Nanobody substitutions against an Lrp/AsnC family regulator

The target was an Lrp/AsnC family transcriptional regulator from Burkholderiaceae.

Target sequence: MQASQTQIDAFNSLSTKEISDTQKRIVETFGGDLRLTFTREEIAARVSLKVATVCGRVNELVKAGVLAGRGDTKRPGHRNKEQLIGLPVEVAA

Starting nanobody, numbered sequentially along the chain: QVQLVESGGGLVQAGGSLRLSCAASGFTFDILVMAWYRQAPGKEREWVAAIYPSNDETKYADSVKGRFTISRDNAKNTVYLQMNSLKPEDTAVYYCYVLSRRQYWGQGTQVTVSA

A model of the two together, with the target as the first chain:
Amino acid sequence: MQASQTQIDAFNSLSTKEISDTQKRIVETFGGDLRLTFTREEIAARVSLKVATVCGRVNELVKAGVLAGRGDTKRPGHRNKEQLIGLPVEVAA
Amino acid sequence: QVQLVESGGGLVQAGGSLRLSCAASGFTFDILVMAWYRQAPGKEREWVAAIYPSNDETKYADSVKGRFTISRDNAKNTVYLQMNSLKPEDTAVYYCYVLSRRQYWGQGTQVTVSA
């Protein structure tokens, strides 16, 4: 098994520190379902928080390796790509 | 060291019930999510249900909603899946899943539902 740099960072970030209630709420939107991905805007809607707040919390969770970037999406009618966020998956999977 | 031990699988007639258990031990960090997955022969592993230790809130896949109930015992750090009104389509290996500082999987327990 190879540990990714993201997994190593996650262990360093979370090994001595509890995550916040807001961070837990964000993780809970995924329900342990490895197939779910959401944009930051979709997460913000689901947890009823401002997008700016969710962006900060998601960035922390991604740096910690609890969540991961899962590609990008272009929604119809939008010019900009939006990053999809989800639970991390093992490289060998 | 982390261990997940599933039990409670077996053979049951359609319409019957089973209760799966998963005993979790060795965790030194917050458990964020406990869940059940299942995999039928020739199919992808699919999410079934989840419970959040923070508030015991639960979520279910549409295919099991109303028939399955996930619950946990905080004192024993054990998660359960009560499966009622079982159908042949529920036949699968059921896996315990825990998210903490990383993802952990059990070895699985077979559930077979006969007509």

All structures here were predicted, and the binding outcomes were computed from them rather than measured.

Design 1. Entry for Leu32Asp, Tyr52Phe and Ser54Tyr; relative to the starting parent, predicted binding deteriorated sharply. In CDR1, Leu32 had rested against target Ile19 and Val27, while Tyr52 and Ser54 in CDR2 had hydrogen-bonded to the backbone and side chain of target Glu28, respectively. The variant had no reliable placement on the target. Putting a charge against hydrophobic residues and disturbing the bonds to Glu28 were both plausible costs, but could not be separated.

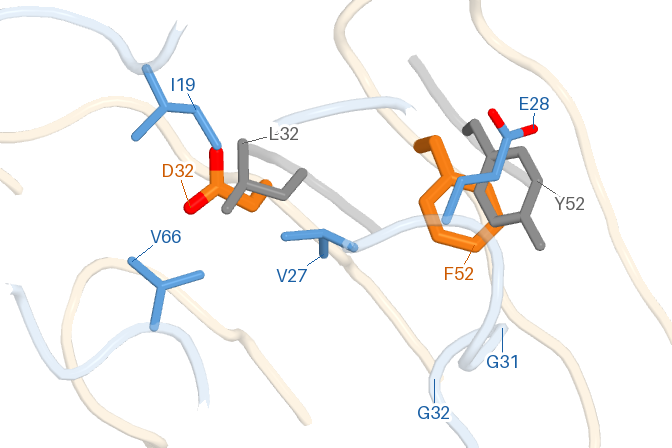
Tyr52Phe and Leu32Asp near target Ile19, Val27 and Glu28, with old side chains gray, new ones orange and target residues blue. Throughout, dashed lines are the polar contacts of just the one model drawn; a bond that most other predictions lack is treated as absent in the text.

Design 2. Result for Tyr97Leu. Predicted outcome: a gain of affinity. This CDR3 position lay against Gly32 in a target loop both before and after the substitution. Elsewhere, binder Phe29 and Asp30 gained contact with target Glu18, binder Glu57 no longer sat close to the like-charged target Glu28, and binder Lys59 lost its hydrogen bond to that residue's backbone. The smaller leucine may have let the nanobody settle differently. This design became the parent.

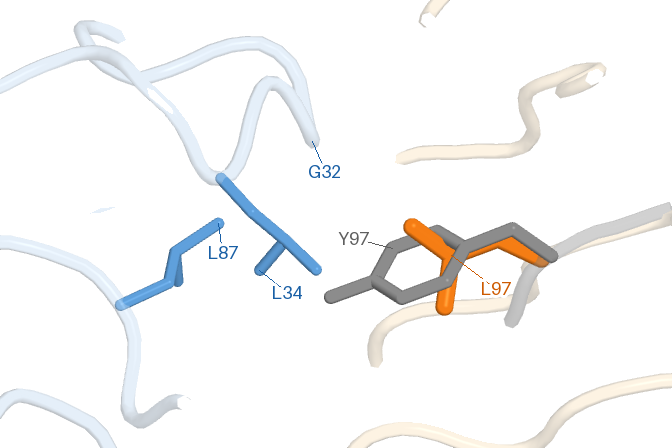
Tyr97Leu with target Gly32, Leu34 and Leu87.

Design 3. In the Lys59Arg variant, modelled recognition of the target was far poorer. Lys59, in CDR2, had no consistent target contact in this parent, and the arginine variant could not be placed with confidence. The contacts did not explain why retaining the positive charge fared so badly.

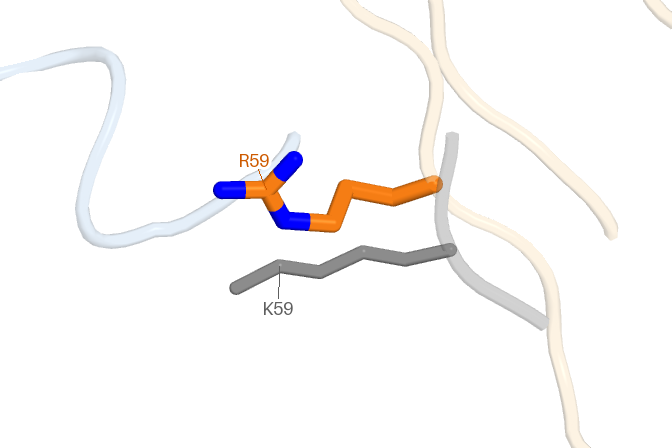
Lys59Arg, with no target residue near enough to draw.

Design 4. Entry for Thr28Asn; predicted binding fell far below the parent's. Thr28 in CDR1 had made no lasting contact with the target, yet the variant's binding mode was uncertain. An effect on loop shape was possible, though nothing in the contacts showed it.

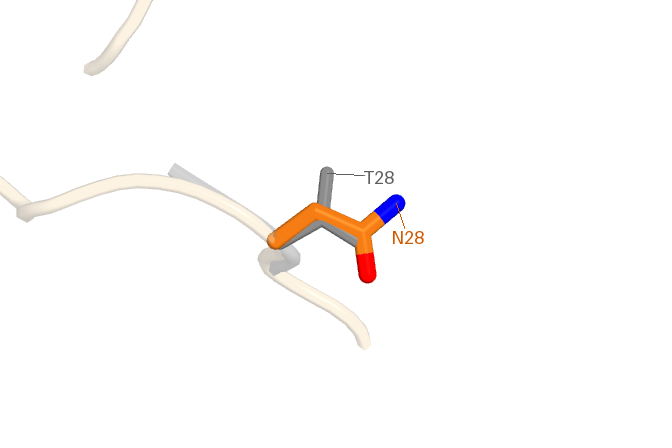
Thr28Asn overlaid on the parent's pose, with no target residue near enough to draw.

Design 5. Result for Asp30Glu, Tyr52Trp and Ser54Thr. Predicted outcome: a large loss of affinity. Binder Asp30 had formed a salt bridge with Lys24 on a target helix, Tyr52 had leaned on target Gly31, and Ser54 had bonded to target Glu28. No dependable complex emerged. Each substitution kept the general chemistry but added size, so crowding or shifted polar groups might have been responsible.

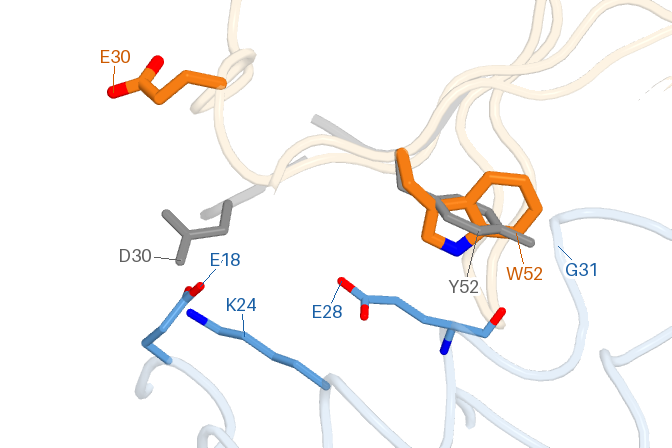
Asp30Glu and Tyr52Trp overlaid on the parent's pose, near target Glu18, Lys24, Glu28 and Gly31.

Design 6. In the Leu32Tyr variant, computed recognition was much poorer. Leu32 had nestled against Lys24 and Val27 on the target helix, and with tyrosine the nanobody found no convincing position. The larger, rigid ring apparently did not suit this parent.

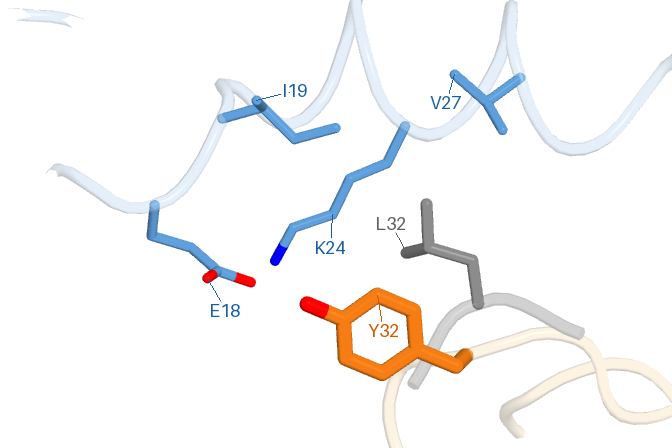
Leu32Tyr overlaid on the parent's pose, beside target Ile19, Lys24 and Val27.

Design 7. Entry for Leu32Phe; against the parent, predicted binding deteriorated severely. Phenylalanine replaced the same leucine beside target Lys24 and Val27, and the placement was again unreliable. Since it lacks tyrosine's hydroxyl, the ring itself seemed the likelier difficulty in this background.

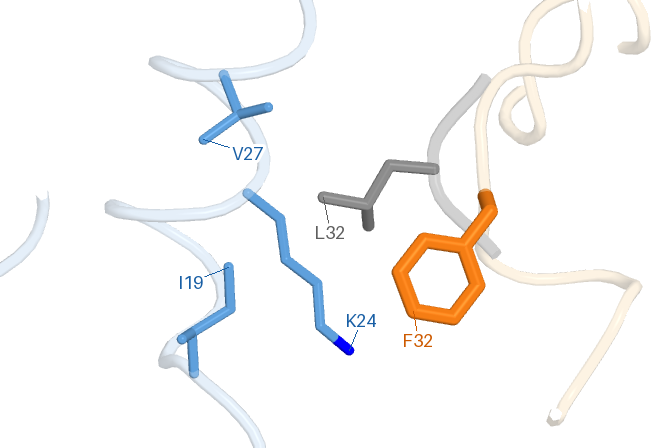
Leu32Phe overlaid on the parent's pose, beside target Ile19, Lys24 and Val27.

Design 8. Result for Asp30Ser. Predicted outcome: a steep loss of affinity. Binder Asp30 had paired with target Lys24 and made a backbone hydrogen bond to target Glu18, despite sharing its negative charge. The serine variant yielded no trustworthy complex, suggesting that the salt bridge was worth more than relief from that repulsion.

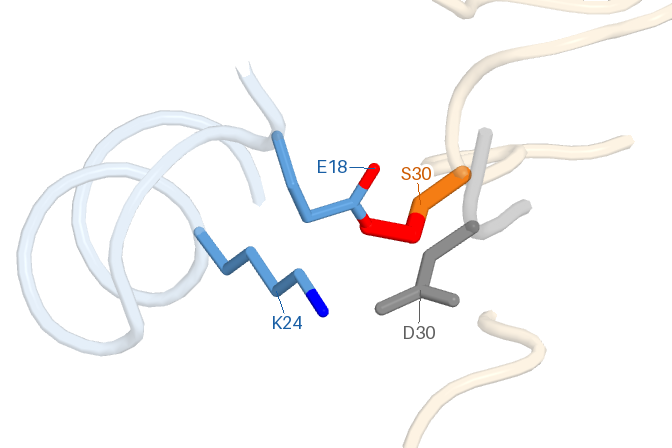
Asp30Ser with target Glu18 and Lys24.

Design 9. In the Tyr52Thr, Leu99Met and Gln103Phe variant, predicted recognition was far poorer. Tyr52 had touched target Gly31. In CDR3, Leu99 had sat against target Val27 and Leu87, and Gln103 had hydrogen-bonded to the backbone of target Pro88. The new arrangement was unresolved. A phenylalanine side chain cannot supply that bond, but the other substitutions could also have contributed.

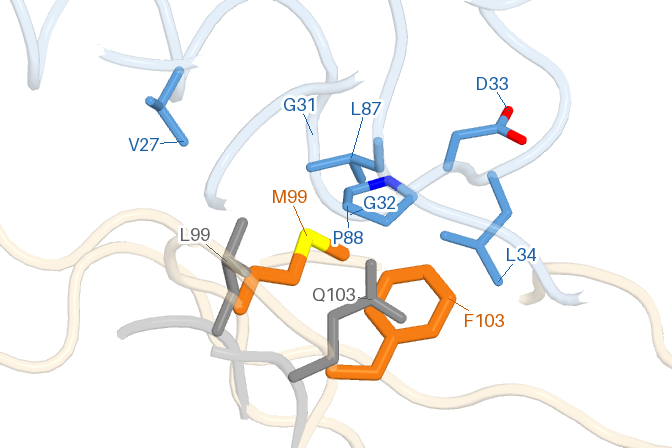
Gln103Phe and Leu99Met overlaid on the parent's pose, near target Val27, Leu34, Leu87 and Pro88.

Design 10. Entry for Tyr52Gln; modelled binding dropped far below the parent's. The tyrosine had covered target Gly31, and the glutamine variant had no well-defined docking position. A flexible polar side chain may have been a poor replacement for the ring's nonpolar surface.

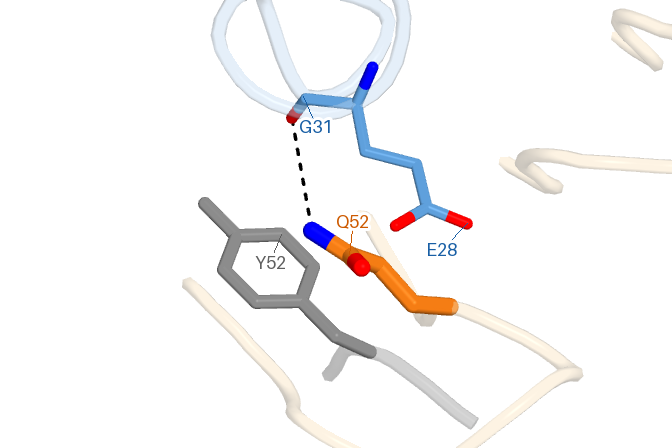
Tyr52Gln with target Glu28 and Gly31.

Design 11. Result for Leu32Tyr, Tyr52Ile and Lys59Arg. Predicted outcome: a gain of affinity. Tyr32 kept leucine's contacts with target Lys24 and Val27, while Ile52 lay against target Glu28 instead of Gly31. Arg59 reached the backbone of target Glu28 and Thr29 with hydrogen bonds that lysine had not been making. Binder Phe29 lost contact with target Lys17 and Glu18, and binder Asp30 lost its backbone bond to Glu18.

Leu32Tyr and Lys59Arg had each fared far worse alone, so their effects depended on context. The compact isoleucine may have allowed a fit that accommodated both, but it was never tested alone. All three were carried into the new parent.

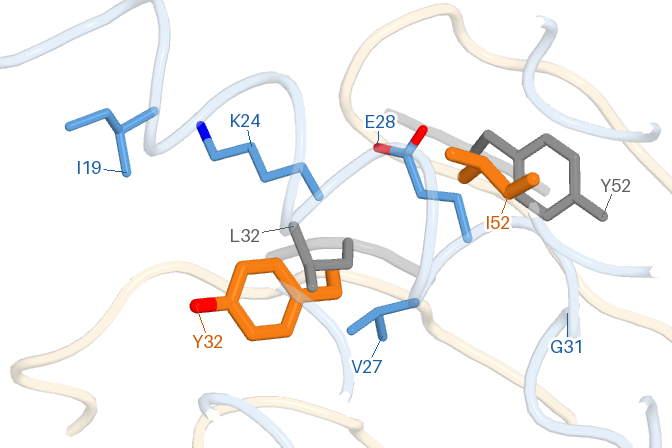
Leu32Tyr and Tyr52Ile with target Lys24, Val27, Glu28 and Gly31.

Design 12. In the Arg59Thr, Ser100Leu and Arg101Tyr variant, computed recognition was much poorer. Arg59 had bonded to the backbone of target Glu28 and Thr29. In CDR3, Ser100 had no regular contact and Arg101 only grazed target Val66. With no credible complex to inspect, threonine's short reach was a reasonable but unproven explanation.

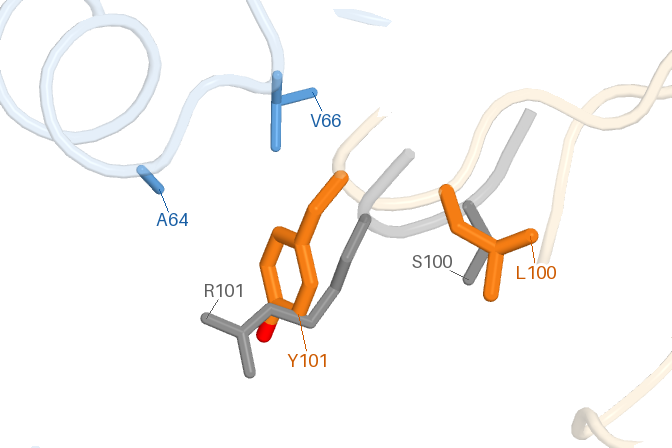
Arg101Tyr and Ser100Leu overlaid on the parent's pose, near target Ala64 and Val66.

Design 13. Entry for Arg59Ser; relative to the parent, predicted binding deteriorated greatly, and the nanobody's position became uncertain. Serine was presumably too short to reproduce arginine's bonds to the backbone of target Glu28 and Thr29. This single substitution supported a role for Arg59 in this parent.

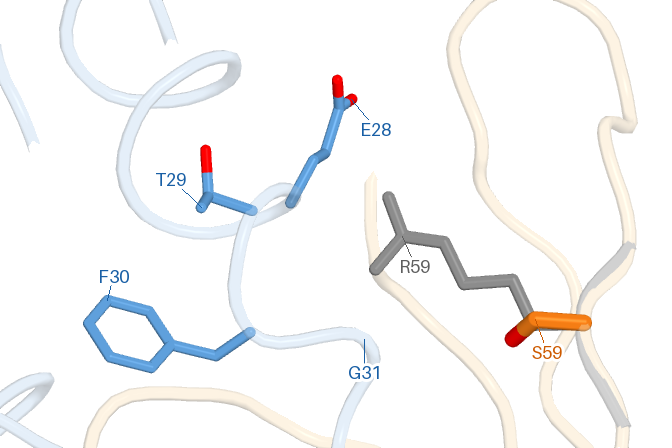
Arg59Ser overlaid on the parent's pose, near target Glu28, Thr29, Phe30 and Gly31.

Design 14. Result for Tyr32Phe, Val33Thr and Ile52Phe. Predicted outcome: a large loss of affinity. Tyr32 had contacted target Lys24 and Val27, its CDR1 neighbor Val33 had met target Gly31, and Ile52 had met target Glu28. The variant could not be docked reliably. Restoring a ring at binder position 52 may have undone the fit, although the lost hydroxyl at 32 and added polarity at 33 were also candidates.

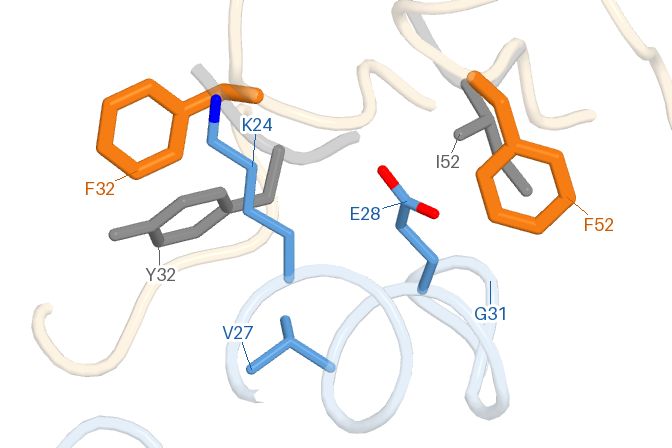
Tyr32Phe and Ile52Phe overlaid on the parent's pose, near target Lys24, Val27, Glu28 and Gly31.

Design 15. In the Phe29Ser variant, predicted recognition was better. Phe29 in CDR1 had no persistent target contact in this parent, whereas serine hydrogen-bonded to Glu18 in a target loop. A small hydroxyl side chain probably suited that carboxylate better than a nonpolar ring. Binder Arg59 also came to rest against target Thr29, though near the like-charged target Arg46. This design became the parent.

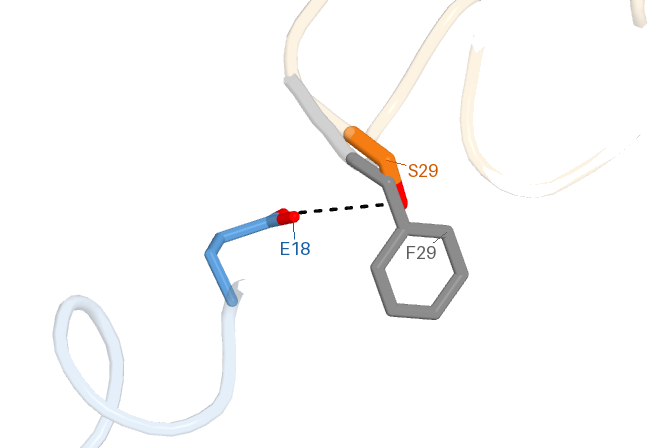
Phe29Ser with target Glu18.

Design 16. Entry for Asp30Gly, Tyr32Trp and Ile52Asp; predicted binding was far weaker than the parent's. Gly30 gave up the salt bridge to target Lys24. Trp32 retained contact with target Lys24 and Val27 but lost Ile19, which the parent's tyrosine had reached. Asp52 still touched target Glu28, now placing acid beside acid, and binder Ser54 lost its bond to that glutamate. New contacts from binder Val33 to target Glu28 and from binder Tyr37 to target Gly32 evidently did not compensate.

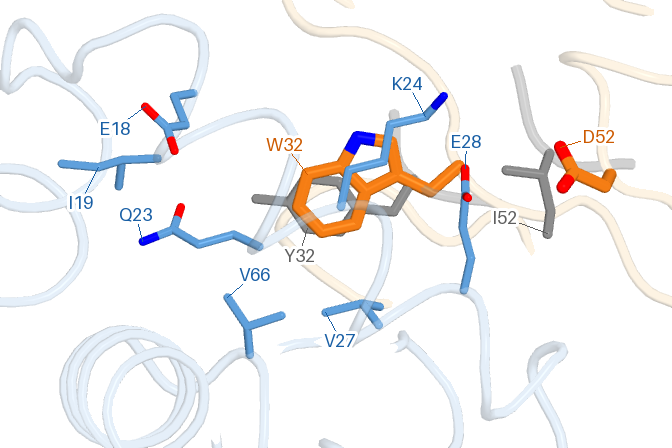
Tyr32Trp and Ile52Asp with target Ile19, Lys24, Val27 and Glu28.

Design 15 was the best overall, with a confidently modelled interface and far better predicted binding than the start. It carried Phe29Ser, Leu32Tyr, Tyr52Ile, Lys59Arg and Tyr97Leu.

Final sequence: QVQLVESGGGLVQAGGSLRLSCAASGFTSDIYVMAWYRQAPGKEREWVAAIIPSNDETRYADSVKGRFTISRDNAKNTVYLQMNSLKPEDTAVYYCLVLSRRQYWGQGTQVTVSA

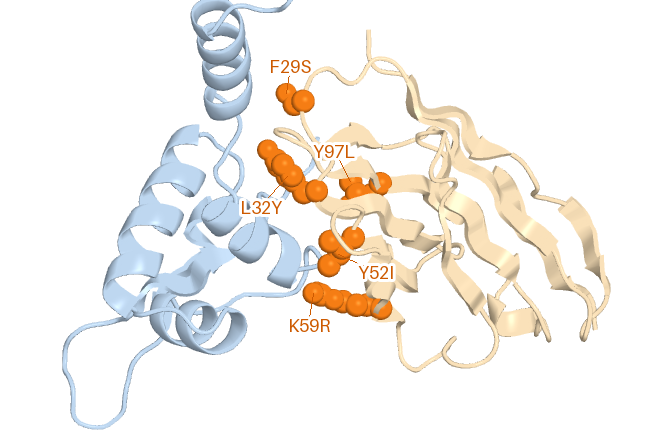
The final complex, with the target pale blue, the binder pale orange and side chains differing from the start as orange spheres.

The predictions favored a binder covering the target helix from Lys24 to Thr29 and the loop that follows. In CDR1, they favored a small hydrogen-bonding Ser29 for target Glu18, an acidic Asp30 for target Lys24, and Tyr32 across target Ile19, Lys24 and Val27. In CDR2, they favored a compact, nonpolar Ile52 and the Ser54 hydroxyl at target Glu28, with the long Arg59 reaching the helix backbone. Tyr32 and Arg59 were favored only together with Ile52.

Along the target's Gly31 to Leu34 loop, binder Val33, Ala50 and Leu97 supplied modest nonpolar side chains, with leucine preferred to tyrosine at 97. Framework Tyr37 and Trp47 bonded to the loop's backbone and Trp105 covered target Leu34, though these framework residues were never varied. Binder Leu99 and Gln103 completed the interface at target Leu87 and Pro88.

The predictions disfavored removing the acid at binder position 30, shortening Arg59 once it was engaged, or putting a ring at 32 while Tyr52 remained. Designs with aspartate at 32 or 52 also fared poorly, although always alongside other substitutions.